A nanobody against an Asgard HTH arsR-type protein

This site mixes greasy side chains with charged ones across helix, strand and a flexible-looking tail, so a binder must cover hydrophobic surface without stranding charges. The target is an HTH arsR-type domain-containing protein from the Asgard group, possibly a single domain of it. All structures and binding outcomes here are computed, not measured.

Target: MSSKINNWLELINKKKSKKEYIKELKEKVQAIKKEEEFKKDLTYFTALGNELRLVILKLLESESLCTCVLAETFGMSESSISHHLRILENAGLIIGSKKGLYIAYYTKSNLIAELSEKE

Starting nanobody: QVQLVESGGGLVQAGGSLRLSCAASGSGIRVVVMGWYRQAPGKQRELVAVISSDGLIKYADSVEGRSTISSDNAKNTVYLQLSSLKPEDTAVYYCNAGIIFPEGDGLLHSYWGQGTQVTVSS

The predicted pose of the binder on its target:
Amino acid sequence: MSSKINNWLELINKKKSKKEYIKELKEKVQAIKKEEEFKKDLTYFTALGNELRLVILKLLESESLCTCVLAETFGMSESSISHHLRILENAGLIIGSKKGLYIAYYTKSNLIAELSEKE
Amino acid sequence: QVQLVESGGGLVQAGGSLRLSCAASGSGIRVVVMGWYRQAPGKQRELVAVISSDGLIKYADSVEGRSTISSDNAKNTVYLQLSSLKPEDTAVYYCNAGIIFPEGDGLLHSYWGQGTQVTVSS
């Protein structure tokens, strides 16, 4: 009996064996996963796929905030908030900068706005 | 270690133009923002223009309409085109870069160039 895959290959007039064709696709899958742009996209969309992190990003659009303020605002531990901030940082969505004994977090747009403001 | 290499300063007549450039180099850096500041004798250093890696731009009011900032992210290089120059534009112009090291502490660090003199004569 022909396999469904062999029937598909015949339908699309592919002149390769099932084994050869599937091997080539598996190699393409590995090549795609190794692309730096693919890895960046995955990190970016994974970071955005969370309600708490989307809200944090919205809050940061208007002002910089530290971990302690975010923790108090959401009723969460600082370690739990820090986990989410690290995911956003690794995705390139926010930037931490020292401000006294605190780390203030910024989006790029908020950073530019603050750099252009007078005292 | 980060190096900012500035060029393009000098003496120019009023009404003239100059193009400043600044290239950031260093192992493992990610440039987030670059810009230009200036300091005239006896005055505080002030923002001239800044551009983010995403292409967000801000200009100081004093140079808006007379300056254009741009970047080449592949070369970590920022450019400032100054036109219709006036004697009050005379200052030392400093390149600034906000840089992170993804494999370091991941925090934003600020680096400054040595400055390049721009002198506008009447």

Numbering is sequential along each chain, not an antibody scheme, and mutations are always in the binder. Initially, CDR2 lies against the target's helical Lys108 and Ile112, CDR1 touches its Ile95 and Leu115, and CDR3 meets its strand around Gly96.

Step 1. With Val32Tyr, Gly106Leu and Leu107Ile, the binder is predicted to bind less avidly than the starting design. In CDR1, the tyrosine reaches beyond target Ile95 to Lys108 and Leu111. However, CDR3 position 107 loses target Lys98, the leucine at 106 only grazes the surface, and binder Ser53 loses its hydrogen bond to target Lys108.

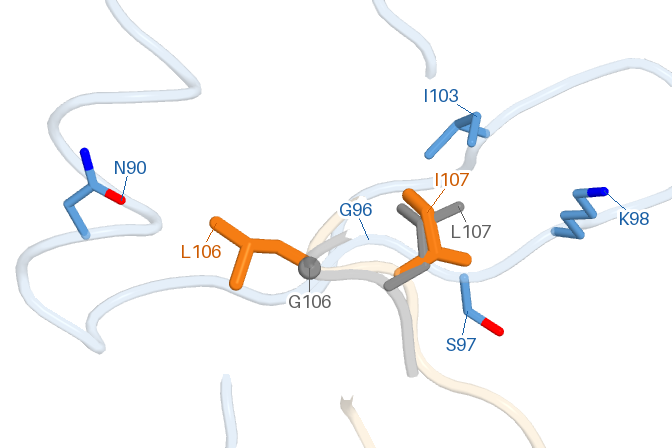
Leu107Ile and Gly106Leu near target Gly96, Lys98 and Ile103, with old side chains gray, new ones orange and target residues blue. Each close-up shows one of several predicted models, with close polar atoms joined by dashes; the discussion ignores those that don't recur across predictions.

Step 2. Introduced into CDR2, Asp54Tyr and Leu56Asn are a large predicted setback. No credible bound arrangement emerges. The aspartate formed a salt bridge with target Lys108, and the leucine rested on Lys108 and Ser109; removing charge pairing and nonpolar cover together may be too costly.

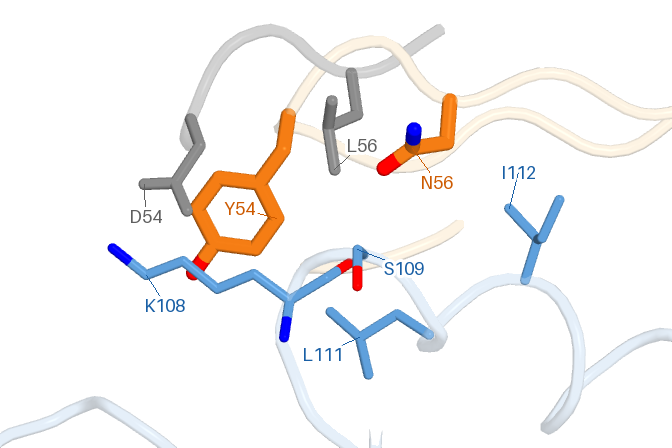
Leu56Asn and Asp54Tyr beside target Lys108 and Ser109.

Step 3. The thing to know about Ser52Arg, Ser53Ala and Lys58Glu is that they greatly weaken the predicted interaction. The complex cannot be modelled reliably. Binder Ser52 and Lys58 both lay against target Ile112, where a bulky arginine may not fit, and alanine cannot keep Ser53's hydrogen bond to target Lys108.

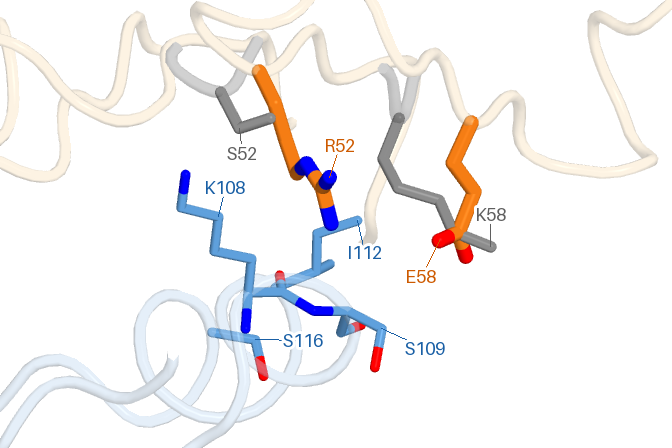
Lys58Glu and Ser52Arg around target Ile112 and Ser116.

Step 4. With Lys58Arg and Pro102Leu, the binder is expected to bind much as before, and the starting design remains the running best. Arginine keeps the charge and the contacts with target Ile112 and Ser116, adding Ala113. Position 102 in CDR3 makes no lasting contact either way.

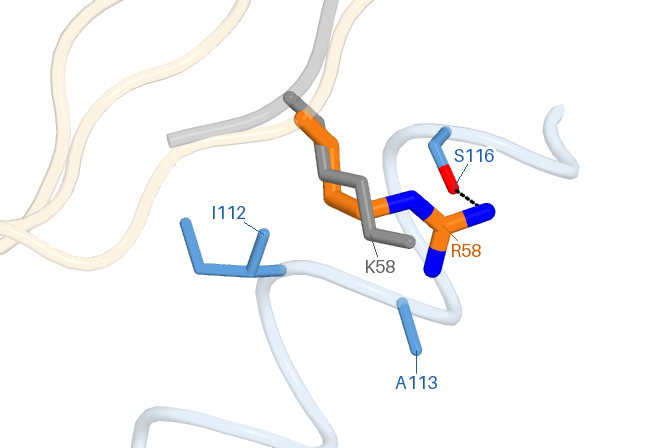
Lys58Arg beside target Ile112, Ala113 and Ser116.

Step 5. Together, Val32Ile, Ile51Leu and Ser52Gly are a predicted setback. Position 32 still meets target Ile95, but glycine, lacking a side chain, only brushes target Ile112, and Leu51 makes no stable contact. Both polar links from CDR2 to target Lys108 vanish, apparently outweighing a new hydrogen bond from framework Tyr37 to the backbone of target Leu115.

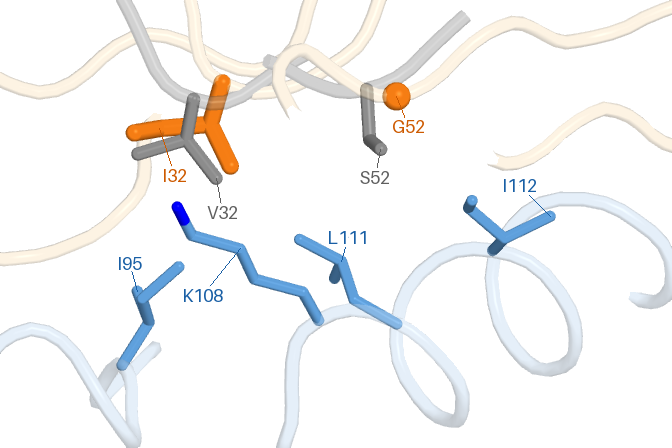
Val32Ile and Ser52Gly near target Ile95 and Ile112.

Step 6. Ser52Thr, Ile57Leu and Lys58Arg strengthen the predicted interaction, and all three enter the running best. Thr52 and Arg58 keep contact with target Ile112, and Leu57 now skims it. Threonine's extra methyl may suit that hydrophobic surface, but the contacts do not clearly explain the gain, especially as binder Asp54 loses its salt bridge to target Lys108.

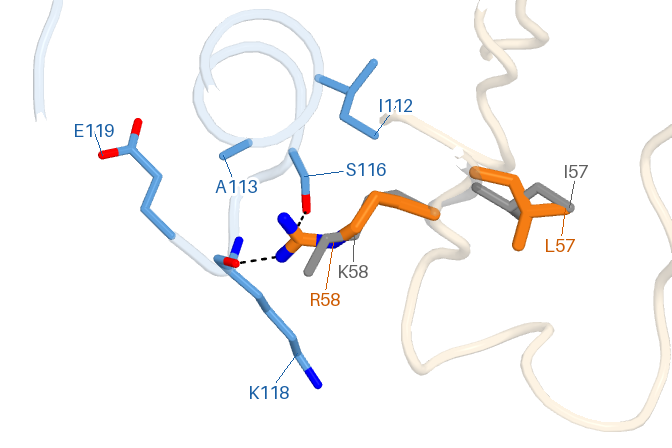
Lys58Arg and Ile57Leu near target Ile112, Ala113 and Ser116.

Step 7. With Val33Ala, Arg58Lys and His109Gln, the binder is expected to bind less avidly. Valine in CDR1 pressed against target Leu115, whereas alanine only grazes Leu111 and Leu115. Position 58 retains target Ile112, and position 109 stays off the interface. Despite new contacts elsewhere, thinner hydrophobic cover is a plausible cause.

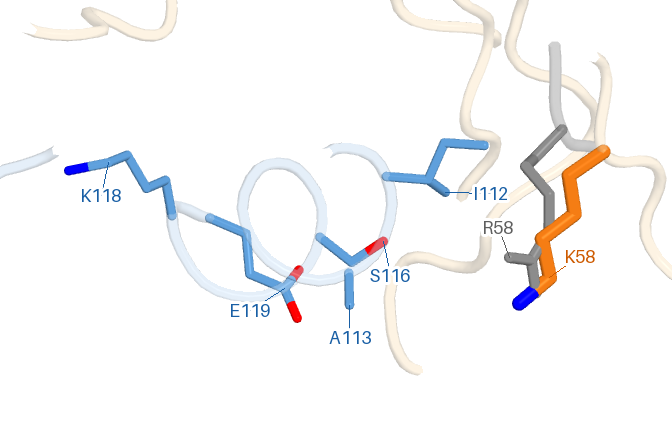
Arg58Lys near target Ile112 and Ser116.

Step 8. In this binder, Val32Ala, Val50Leu and Leu56Thr are a setback for modelled binding. Leu50 adds target Leu115 to its contact with Ile112, but positions 32 and 56 both let go of target Lys108. The smaller side chains probably cover the lysine's nonpolar stem less well.

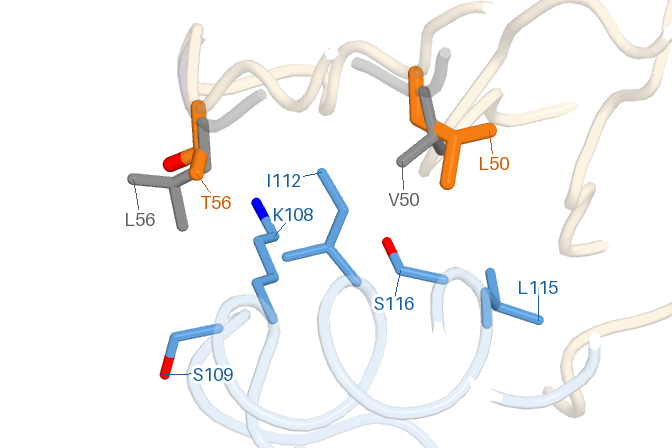
Val50Leu and Leu56Thr among target Lys108, Ser109, Ile112 and Leu115.

Step 9. Val32Ile, Ser53Lys and Leu108Phe sharply weaken the predicted interaction. In CDR3, phenylalanine preserves leucine's contacts with target Ile95, Ser97 and Leu111 and its backbone hydrogen bond to Gly96. Ile32 shifts from target Lys108 to Ile95. Position 53 exchanges a hydrogen bond to that lysine for a like charge, a likely liability even though binder Asp54 regains its salt bridge.

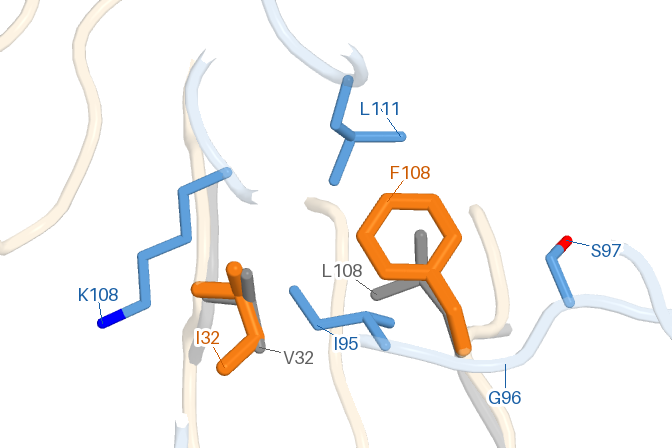
Leu108Phe and Val32Ile around target Ile95, Ser97 and Leu111.

Step 10. With Asp54Ile and Leu57Pro, the binder is expected to bind far less avidly, and no dependable complex is found. The old residues only brushed target Lys108 and Ile112, so lost contacts explain little. Proline may distort CDR2, and isoleucine removes a negative charge near the lysine.

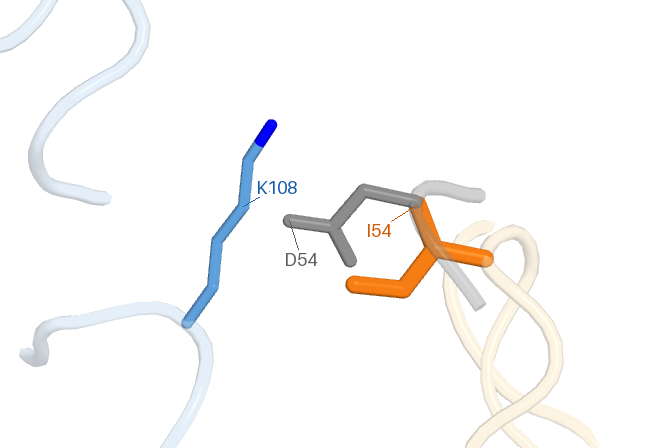
Asp54Ile beside target Lys108.

Step 11. Val32Asp, Arg58Asp and Gly106Asn amount to a predicted setback. Asp32 leaves target Lys108 for Ile95, placing a charge against a greasy residue. Asp58 gains a hydrogen bond to target Ser116 but gives up Ile112, while Asn106 hardly reaches the target. Lost hydrophobic packing may be the cost.

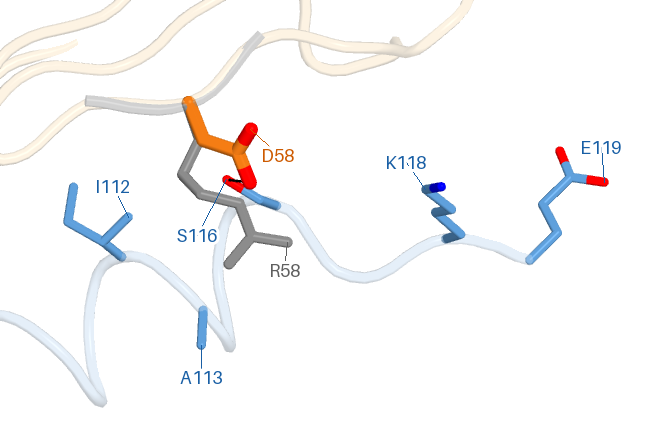
Arg58Asp near target Ile112 and Ser116.

Step 12. The thing to know about Ser53Trp and Asp54Gln is that they severely weaken the modelled interaction. The binder finds no convincing placement. A bulky ring replaces the serine that hydrogen-bonded to target Lys108, and the neighbouring acid is neutralized, probably leaving the lysine without a good partner.

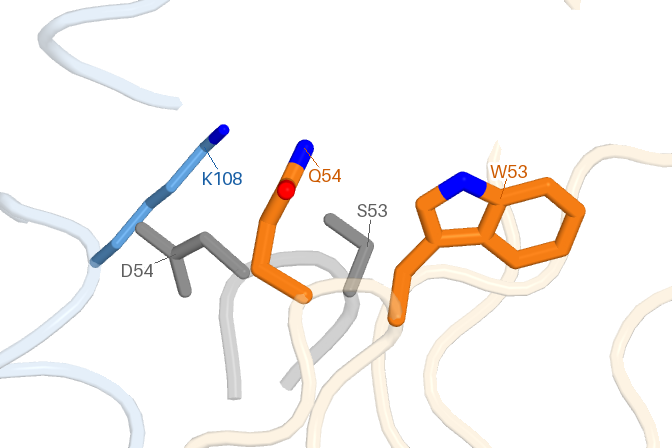
Asp54Gln and Ser53Trp beside target Lys108.

Step 13. With Val33Thr, Val50Ala and Arg58Thr, the binder is predicted to bind less avidly. Thr33 moves from target Leu115 to Leu111. Positions 50 and 58 still reach target Ile112, but with smaller side chains that presumably bury less of it.

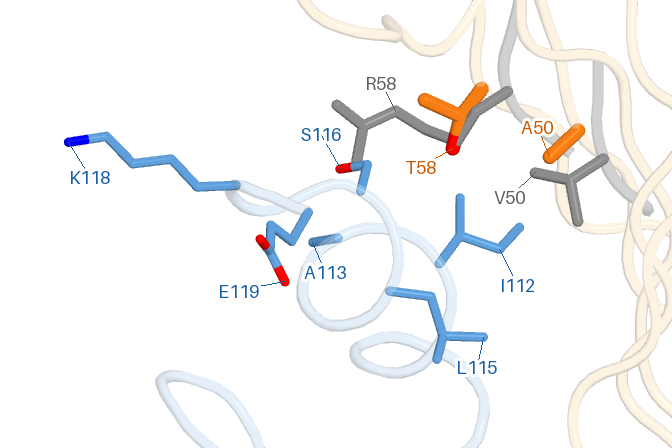
Arg58Thr and Val50Ala near target Ile112 and Leu115.

Step 14. Introduced together, Val33Ala, Thr52Ser and Ser110Asp are a major predicted setback. No trustworthy complex results. The first two trim side chains that sat on target Leu115 and Ile112, which may loosen the hydrophobic centre. The third adds charge at a CDR3 position that had no regular contact, and its share is unknown.

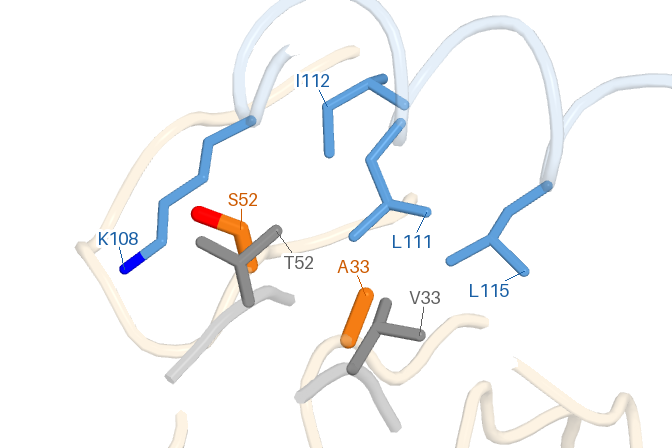
Val33Ala and Thr52Ser near target Ile112 and Leu115.

Step 15. Ser53Asp and Gly98Lys strengthen the predicted interaction, and both join the running best. Position 53 turns its hydrogen bond with target Lys108 into a salt bridge, the opposite charge choice to step 9. The binder's new Lys98 in CDR3 lies against target Leu115, where glycine offered nothing, and binder Val33 shifts from Leu115 to Ile112. Either mutation could contribute.

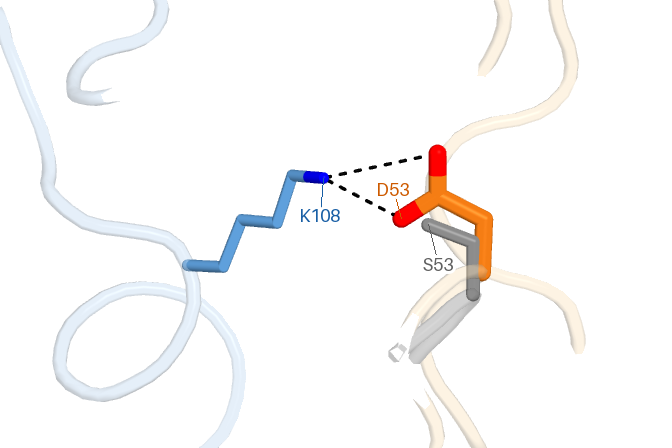
Ser53Asp beside target Lys108.

Step 16. With Arg58Val, Leu107Phe and Leu108Phe, the binder is expected to bind about as before, so the running best stands. The rings keep the strand contacts and add target Lys98 and Tyr106. Val58 holds target Ile112 but loses Ala113, and binder Val32 and Leu56 release target Lys108. Gains and losses may cancel, and phenylalanine at 108 seems an unlikely sole cause of the drop in step 9.

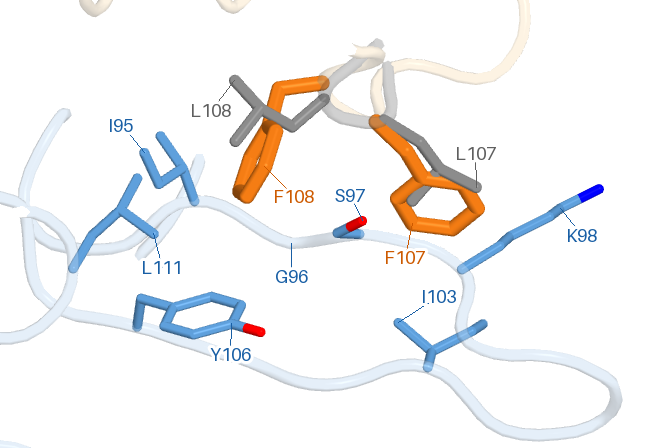
Leu108Phe and Leu107Phe along target Ile95, Gly96, Lys98, Ile103 and Tyr106.

Step 17. Arg58Lys, Glu103Asp and Gly106Arg are a predicted improvement, and all three pass into the running best. Lys58 now hydrogen-bonds to the backbone of target Ile112, Ala113 and Leu115, probably capping the helix end, bonds it did not make in step 7. Where glycine scarcely touched, Arg106 forms a salt bridge with target Glu89, albeit near the like-charged Arg86. Binder Asp103 stays clear of the target. Framework Arg45 and Leu47 also gain backbone hydrogen bonds to target Glu119 and Glu117, so the benefit may be spread widely.

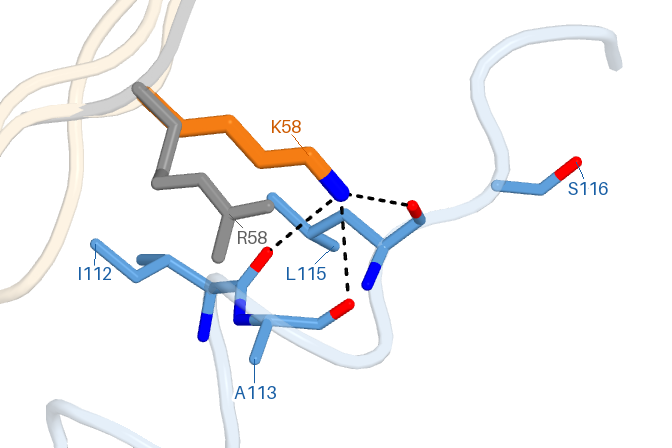
Arg58Lys beside target Ile112, Ala113 and Leu115.

Step 18. Lys58Met and Leu108Ile weaken the predicted interaction. Isoleucine keeps the leucine's strand contacts. Methionine has no amine to donate hydrogen bonds and moves from target Ile112 to Ser116, and the framework's backbone bonds to the target's tail also disappear. These losses seem the likelier explanation.

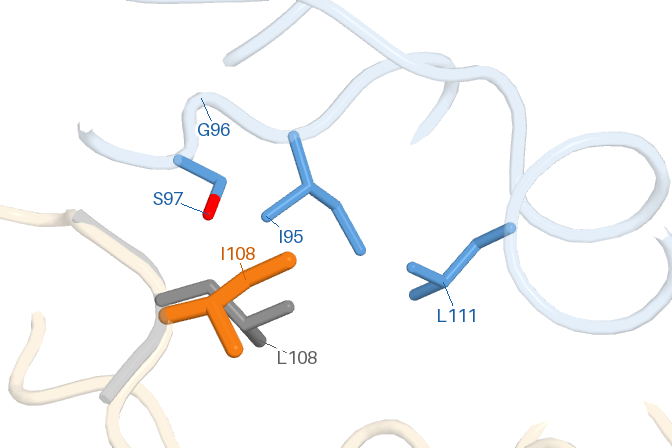
Leu108Ile against target Ile95, Gly96, Ser97 and Leu111.

The best design overall comes from step 17 and carries Ser52Thr, Ser53Asp, Ile57Leu, Gly98Lys, Glu103Asp and Gly106Arg, with position 58 back at lysine. It is predicted to bind far better than the start, though its modelled interface is only moderately certain.

Final nanobody: QVQLVESGGGLVQAGGSLRLSCAASGSGIRVVVMGWYRQAPGKQRELVAVITDDGLLKYADSVEGRSTISSDNAKNTVYLQLSSLKPEDTAVYYCNAKIIFPDGDRLLHSYWGQGTQVTVSS

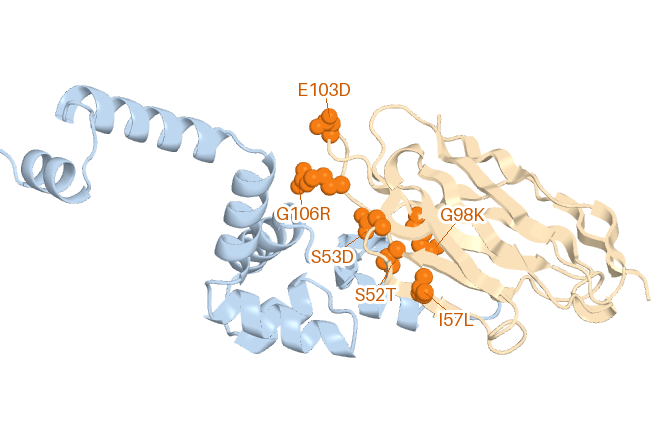
The whole final complex, with the target pale blue, the binder pale orange and side chains that differ from the start as orange spheres.

Every step changes several residues, so these preferences are inferences. The predictions favor compact, largely hydrophobic cover for target Ile112 and Leu115, supplied by binder Val33, Val50 and Thr52 and the stem of Lys98. At target Lys108 they favor an acid at binder position 53, flanked by nonpolar Val32 and Leu56. The target's strand around Gly96 suits hydrophobic residues at binder positions 107 and 108, leucine or phenylalanine, with the backbone hydrogen bond intact. At the edges, they favor binder Lys58 bonding to the backbone of the target's helix end, binder Arg106 facing target Glu89, and framework pairing with the target's tail.

The predictions argue against shrinking binder positions 32, 33, 50 or 52, placing bulk or positive charge at 53, or putting an acid at 58. Binder Asp54 is also worth keeping, since every design that replaces it lacks a credible complex, even though its salt bridge appears dispensable.